# Minibinder mutations against a Clostridiales eL8/eL30/eS12/Gadd45 domain protein

The target was a ribosomal protein eL8/eL30/eS12/Gadd45 domain-containing protein from a Clostridiales bacterium.

Target sequence: MEKQTENSRLLLTLGLAARAGALIYGTDMVCAALRRAKGAPLLVIEASDTSANTRKKLTDKCRHYKVRHIVVPHSMAALGRALGKGALAAVGIVDREFCRAVEKQLDGWRDSDEG

Starting binder sequence: EEEEEEEDDEDEVRLTRRGVTGFFAALAEVLNDNPDIRKDERKLDRVLEALMRYGLARLNERRPGGNPARRRRKFRRARRRAKRHVRDVRRAEQ

Predicted structure:
């Protein structure tokens, strides 16, 4: 039985966000949601082992819509397992309070905050 | 099981969901700031009860036109789901 290495409270927080209905799952759904006038992602979390194409797509979209985008030190498999899904490249957080909670845990870490 | 989803106005549904989301977000913050709580079942139960009670009171006071019993049912479900999630994470770490 593989035991998920838990070094970060991030996966616990994301699991609570999932149960609150505050997440959008997957690269395509996140990118589509960035265009919404209401309910757009406030923060985009990307796994560490995504393809270069996925990384560029999310980086470009988040920069265009001026949404914070953070690459976290968790694989697509780990992120998916924490959320009861298959492997996940990205999730979008649509709730302000969860967005703040996640940013707090990342201690100022911002992979794509250059805009 | 008997999940009664009434066709009340969308504002009541939305406001209750926002309150429940707040419950989960507050829990996430408490557990982040106090790692010992998620490992201590008695402390976790007390935090969950306090957060649920506070969330319900605030929602009922701000929006008195809602259905208090339905709100209470939604928060109790949220508490159960939160507790199960914390337990699952704890087991995965062992």
């Amino acid at each position: 039985m593989e035991k998920q290495t838990e070094n970060s409270r991030l996966l616990l927080t994301l699991g609570l966000a999932a149960r609150a209905g505050a997440l959008i799952y997957g690269t395509d759904m996140v990118c589509a949601a960035l265009r919404r006038a209401k309910g757009a992602p406030l923060l985009v979390i990307e796994a560490s082992d995504t393809s270069a194409n996925t990384r560029k797509k999310l980086t470009d979209k988040c920069r265009h819509y001026k949404v914070r985008h953070i690459v976290v030190p968790h694989s697509m498999a780990a992120l998916g397992r924490a959320l009861g899904k298959g492997a996940l490249a990205a999730v979008g957080i649509v709730d302000r309070e969860f967005c703040r909670a996640v940013e707090k845990q990342l201690d100022g870490w911002r992979d794509s905050d250059e805009g | 099981e008997e999940e009664e989803e009434e066709e009340d106005d969308e504002d009541e549904v939305r406001l209750t969901r926002r309150g429940v989301t707040g419950f989960f977000a507050a829990l996430a913050e408490v557990l982040n700031d106090n790692p010992d709580i998620r490992k201590d079942e008695r402390k976790l139960d007390r935090v969950l009860e306090a957060l649920m009670r506070y969330g319900l009171a605030r929602l009922n006071e701000r929006r008195p036109g809602g259905n208090p019993a339905r709100r209470r049912r939604k928060f109790r479900r949220a508490r159960r789901r939160a507790k199960r999630h914390v337990r699952d994470v704890r087991r995965a770490e062992q």

All structures and binding effects described here were predicted by computation, not measured.

## F to H at 24, R to K at 81, H to F at 85, E to A at 93

Binder F24, in helix 1, lay against target L16, R19, A20 and F98. In helix 4, R81 hydrogen-bonded to the target's R19 backbone, H85 contacted target L12, G15, L16 and R19, and E93 had no stable partner.

With these four mutations, predicted binding was far weaker than for the parent sequence (the best design so far, here the starting one). No reliable pose emerged, and no single mutation could be blamed.

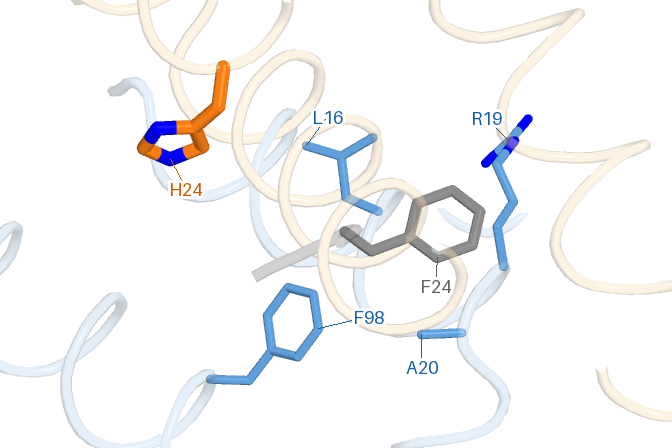
F to H at position 24, overlaid on the parent's pose near target L16, R19, A20 and F98, with the old side chain gray, the new one orange and target residues blue. Dashes in these pictures mark polar contacts in a single prediction; the text counts only contacts that most of the models share.

## H to F at position 85

Besides its packing contacts, binder H85 hydrogen-bonded to target R19 and the L12 backbone. Changing it alone to F was predicted to improve binding, and this mutant became the parent sequence.

F85 kept the same four neighbors without those bonds, while binder N32 gained a hydrogen bond to target T13. A nonpolar ring likely suited the surface around the target's leucines and G15 better than histidine did.

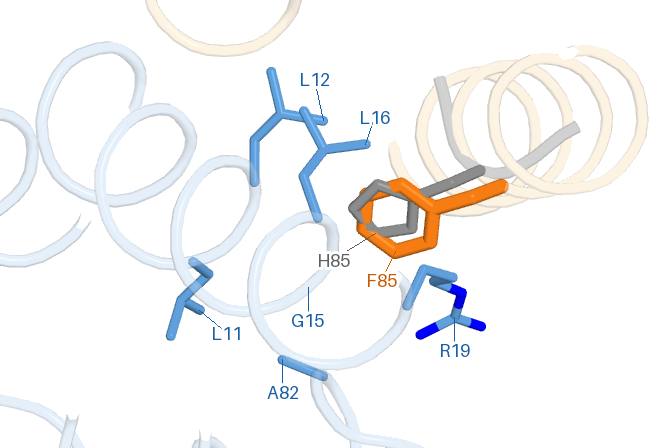
H to F at position 85, with target L12, G15, L16 and R19.

## L to I at 27, R to I at 81, V to S at 89, E to A at 93

Binder L27 touched target L16, and V89 touched L12. R81 bonded to the target's R19 backbone, and E93 now hydrogen-bonded to target S8.

For this mutant, predicted binding strength shrank sharply, and it was dropped. Its placement was uncertain. Disturbing both leucine contacts while removing two hydrogen-bonding side chains may have been too much at once.

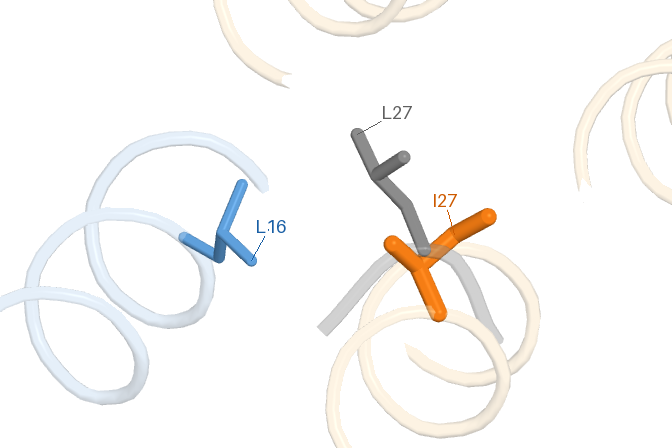
L to I at position 27, with target L16.

## R to Q at position 17

Binder R17, in helix 1, had no consistent target contact. The Q mutant's affinity was estimated to be close to that of the parent sequence, which was retained. Q17 only grazed target A20, suggesting a peripheral position.

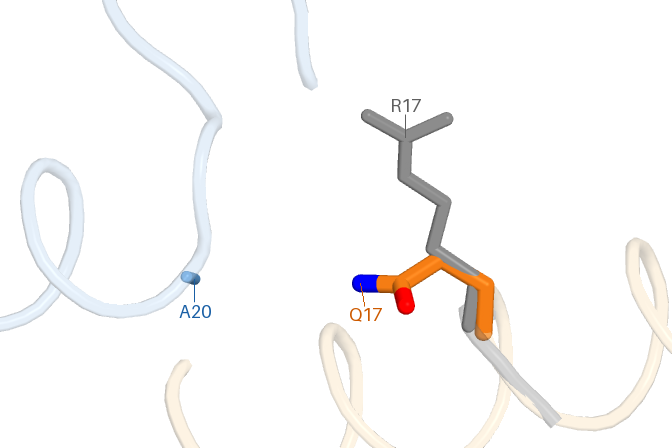
R to Q at position 17, with target A20.

## T to V at position 21

Binder T21, in helix 1, rested against target A20, F98 and the loop residue D95. With V in its place, predicted binding was stronger, and the mutation was carried forward.

V21 had the same three partners. Valine keeps threonine's shape but replaces its hydroxyl with a methyl, which likely suited the nonpolar A20 and F98.

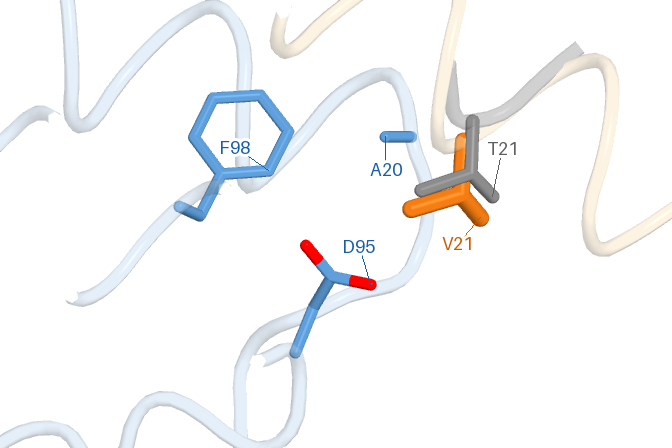
T to V at position 21, with target A20, D95 and F98.

## A to D at 25, N to L at 32, R to K at 81, F to Y at 85

In helix 1, binder A25 touched target E97 and F98, while N32 touched R9 and Q105 and hydrogen-bonded to T13. Binder R81 only brushed target R19, and F85 covered L12, G15, L16 and R19.

Together, these mutations were predicted to impair binding severely and were discarded. The model found no dependable pose. Placing an acid beside target E97 and removing the T13 bond were plausible causes, but neither was isolated.

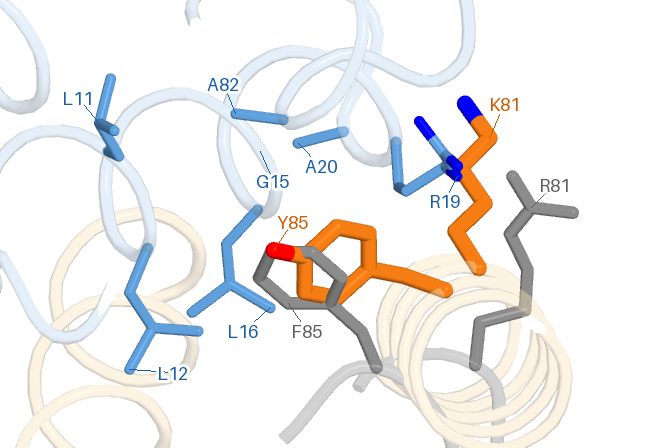
F to Y at position 85 and R to K at position 81, with target L12, G15, L16 and R19.

## F to H at position 24

Binder F24 sat among target L16, R19, A20 and F98. For the mutant with H here alone, computed binding strength fell steeply, so the parent sequence stayed.

H24 kept all four neighbors, but binder E29 lost contact with target A101, and binder D33 lost its salt bridge to target K104. In this background, the smaller, more polar ring may have seated helix 1 less well.

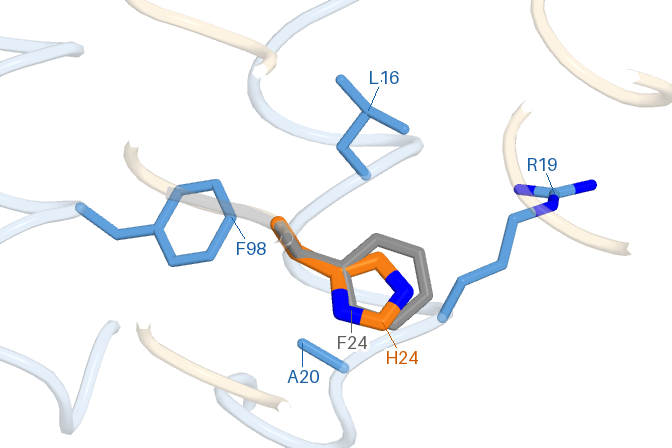
F to H at position 24, with target L16, R19, A20 and F98.

## N to F at position 32

Binder N32 hydrogen-bonded to target T13 and touched R9 and Q105. The F mutant's affinity was estimated to be lower than that of the parent sequence, and it was set aside.

F32 contacted target R9, K104 and Q105 but could not bond to T13. This polar patch seemed to prefer a small amide.

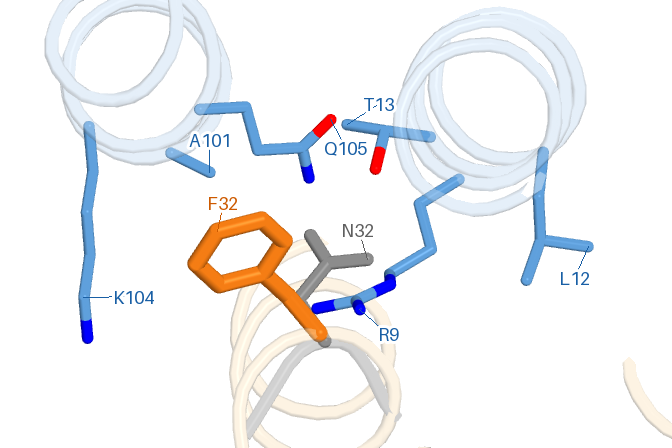
N to F at position 32, with target R9, T13, K104 and Q105.

## N to W at position 32

The same binder N32, bonded to target T13, was changed to W. With this mutation, predicted binding was much weaker than for the parent sequence, which remained.

W32 touched target R9 and Q105 and made a backbone hydrogen bond with R9. The T13 bond again disappeared, and the larger ring likely fitted even less well than phenylalanine.

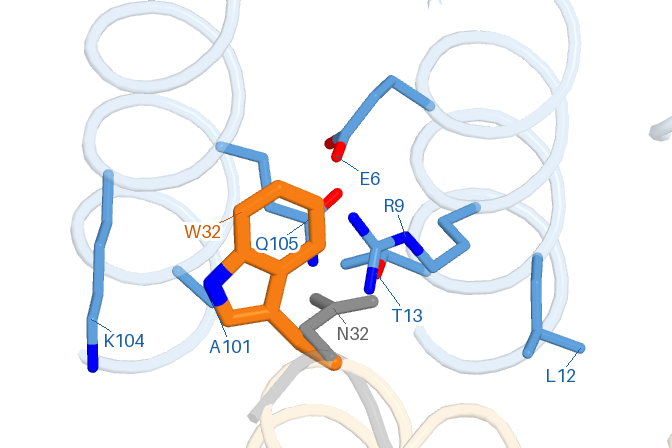
N to W at position 32, with target R9, T13 and Q105.

## V to N at position 21

Binder V21 packed against target A20, D95 and F98. Changing it to N was expected to impair binding greatly, and V was kept.

N21 hydrogen-bonded to target D95 but left A20 and F98. Binder N32 and D33 formed bonds with target R9, while the helix lost contacts with target A101, K104 and Q105. The new polar bonds apparently did not repay the lost packing.

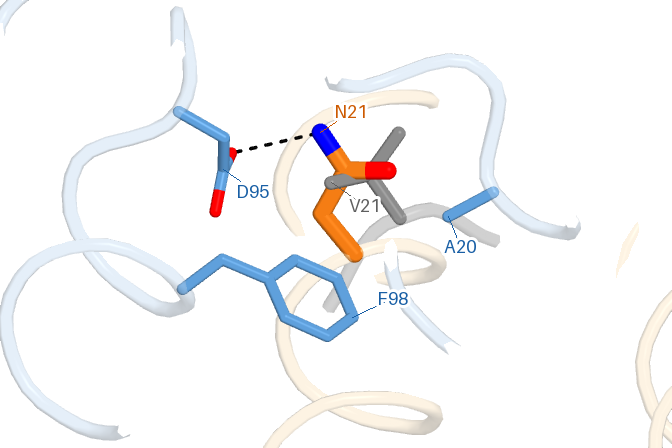
V to N at position 21, with target A20, D95 and F98.

## V to M at position 21

Binder V21, beside target A20, D95 and F98, was next changed to M. For this mutant, predicted binding strength declined, and it was not adopted.

M21 still touched target D95 and F98 but exchanged A20 for A22, and binder E29 lost target A101. The site likely favored compactness as well as nonpolar character.

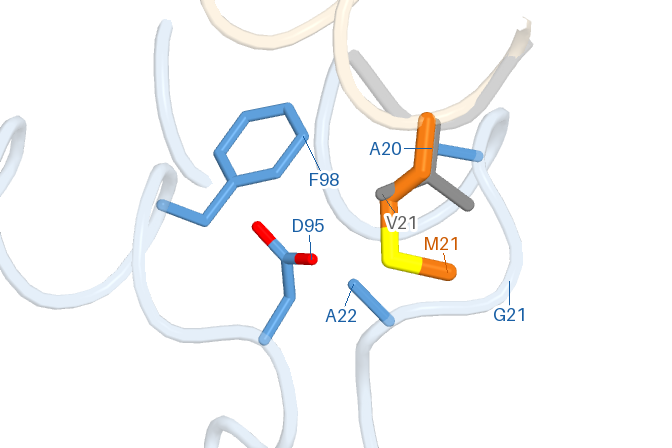
V to M at position 21, with target A20, A22, D95 and F98.

## F to Y at position 24

Binder F24 contacted target L16, R19, A20 and F98. The Y mutant's estimated affinity was below that of the parent sequence, which was kept.

Y24 retained those partners, but as with histidine, the binder's contacts with target A101 and K104 vanished. The added hydroxyl may have shifted the helix.

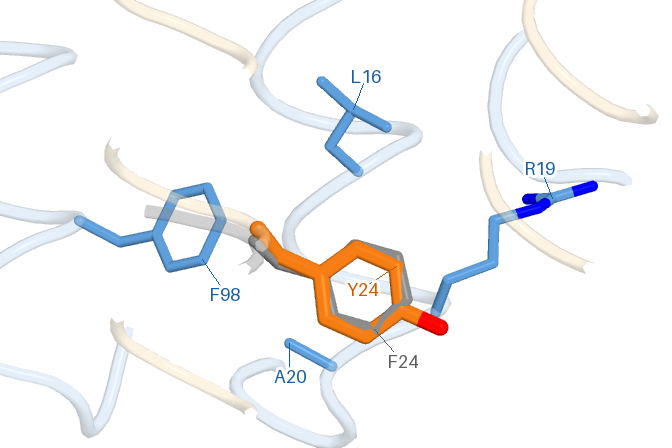
F to Y at position 24, with target L16, R19, A20 and F98.

## A to N at position 25

Binder A25 faced target E97 and F98. With N in its place, predicted binding was far weaker, and the mutant was dropped.

No trustworthy pose was available to explain this. Asparagine is polar and a poor helix former, and either trait could have hurt beside target F98.

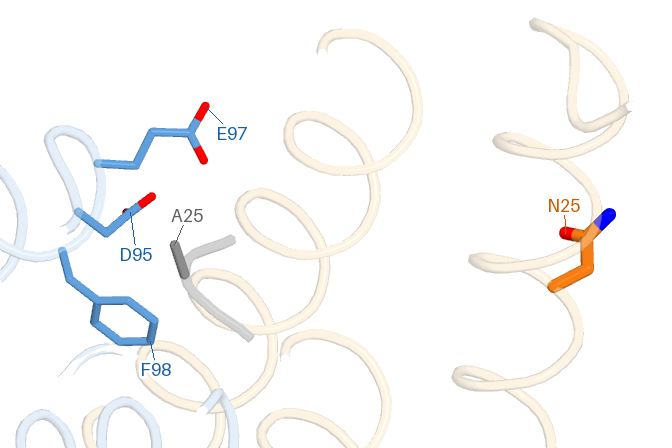
A to N at position 25, overlaid on the parent's pose, with target D95, E97 and F98.

## R to E at 14, F to H at 24, A to L at 25, L to M at 48

Binder R14 (helix 1) and L48 (helix 3) had no lasting target contacts. F24 touched target L16, R19, A20 and F98, and A25 touched E97 and F98. The four mutations together were predicted to improve binding, and all entered the parent sequence.

H24 and L25 kept their predecessors' partners, while E14 and M48 stayed off the interface. Binder A28 gained target L16, V21 lost target A20 and D95, and E29 lost target A101. Since H24 alone had been predicted to be strongly unfavorable, its effect apparently depended on context. Leucine against target F98 might have compensated, but no mutant tested that separately.

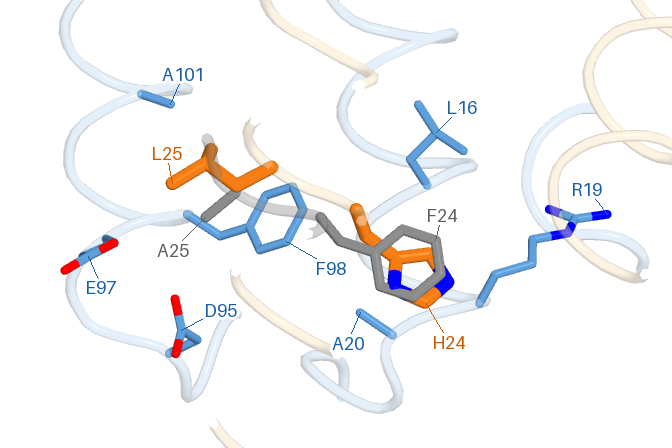
F to H at position 24 and A to L at position 25, with target L16, R19, A20, E97 and F98.

## A to K at position 78

Binder A78, in helix 4, made no regular target contact. For the K mutant, predicted binding strength persisted at about the same level, so the parent sequence stood.

K78 hydrogen-bonded to the target's R19 backbone and binder V21 regained target D95, but binder R81 stopped packing against R19. The gains and loss may have cancelled.

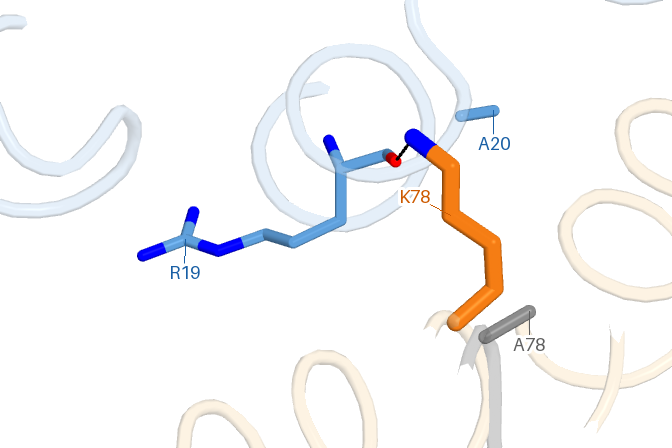
A to K at position 78, with target R19 and A20.

## A to Y at position 28

Binder A28, in helix 1, sat against target L16. The Y mutant's affinity was estimated to be far lower than that of the parent sequence, and it was discarded. It could not be placed reliably, perhaps because the ring had no room between the helices.

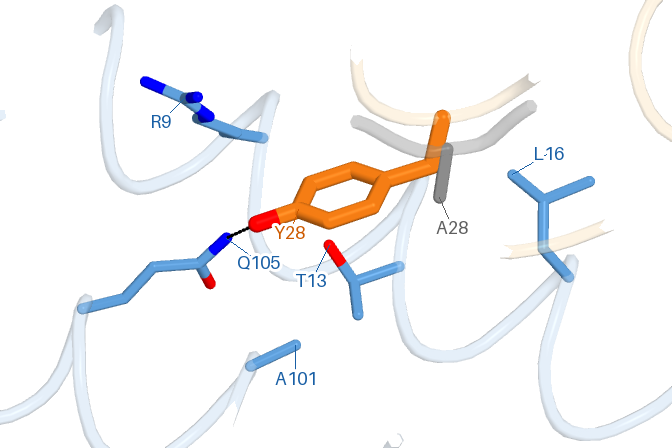
A to Y at position 28, with target T13, L16 and A101.

## A to L at position 28

The same binder A28, touching target L16, was changed to L. With this mutation, predicted binding was weaker, and A was retained.

L28 reached target T13, L16 and F98, but binder N32 lost its hydrogen bond to T13. Despite the added contacts, the extra bulk likely hindered close approach.

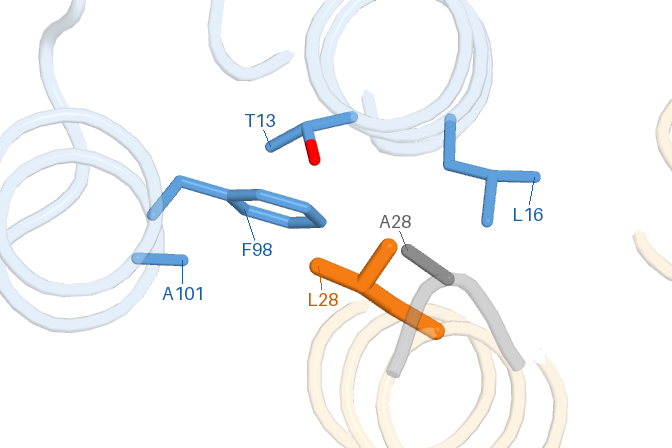
A to L at position 28, with target T13, L16 and F98.

## Final design and target preferences

The best design carried E14, V21, H24, L25, M48 and F85. It had a confidently modelled interface and was predicted to bind far better than the starting binder.

Final sequence: EEEEEEEDDEDEVELTRRGVVGFHLALAEVLNDNPDIRKDERKLDRVMEALMRYGLARLNERRPGGNPARRRRKFRRARRRAKRFVRDVRRAEQ

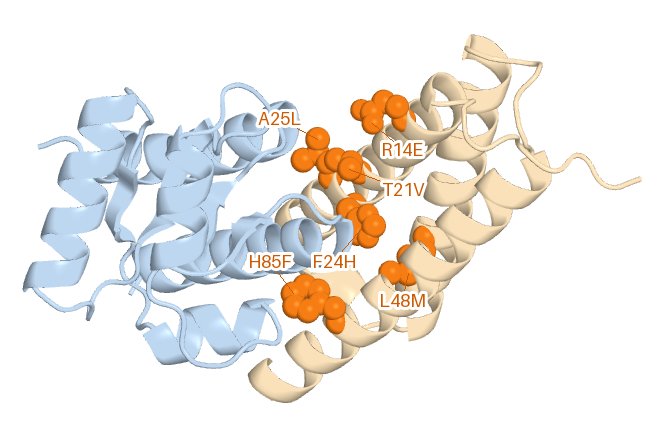
The final complex, with the target pale blue, the binder pale orange and side chains differing from the start as orange spheres.

The predictions favored covering target L12, G15, L16, R19, A20 and F98 with binder helices 1 and 4. Binder position 85 preferred phenylalanine to histidine, and position 21 preferred compact, nonpolar valine. Position 24 held a ring: F beat H and Y as single changes, and H succeeded only alongside E14, L25 and M48. Position 25 accommodated nonpolar A or, in that combination, L.

Position 28 favored small alanine, and position 32 favored asparagine bonded to target T13. Binder L27 against target L16, L31 and R38 against L12, and R81 against R19 completed the interface, though none was tested alone. The predictions argued against bulk at 28, aromatics at 32, a long side chain at 21, and asparagine at 21 or 25.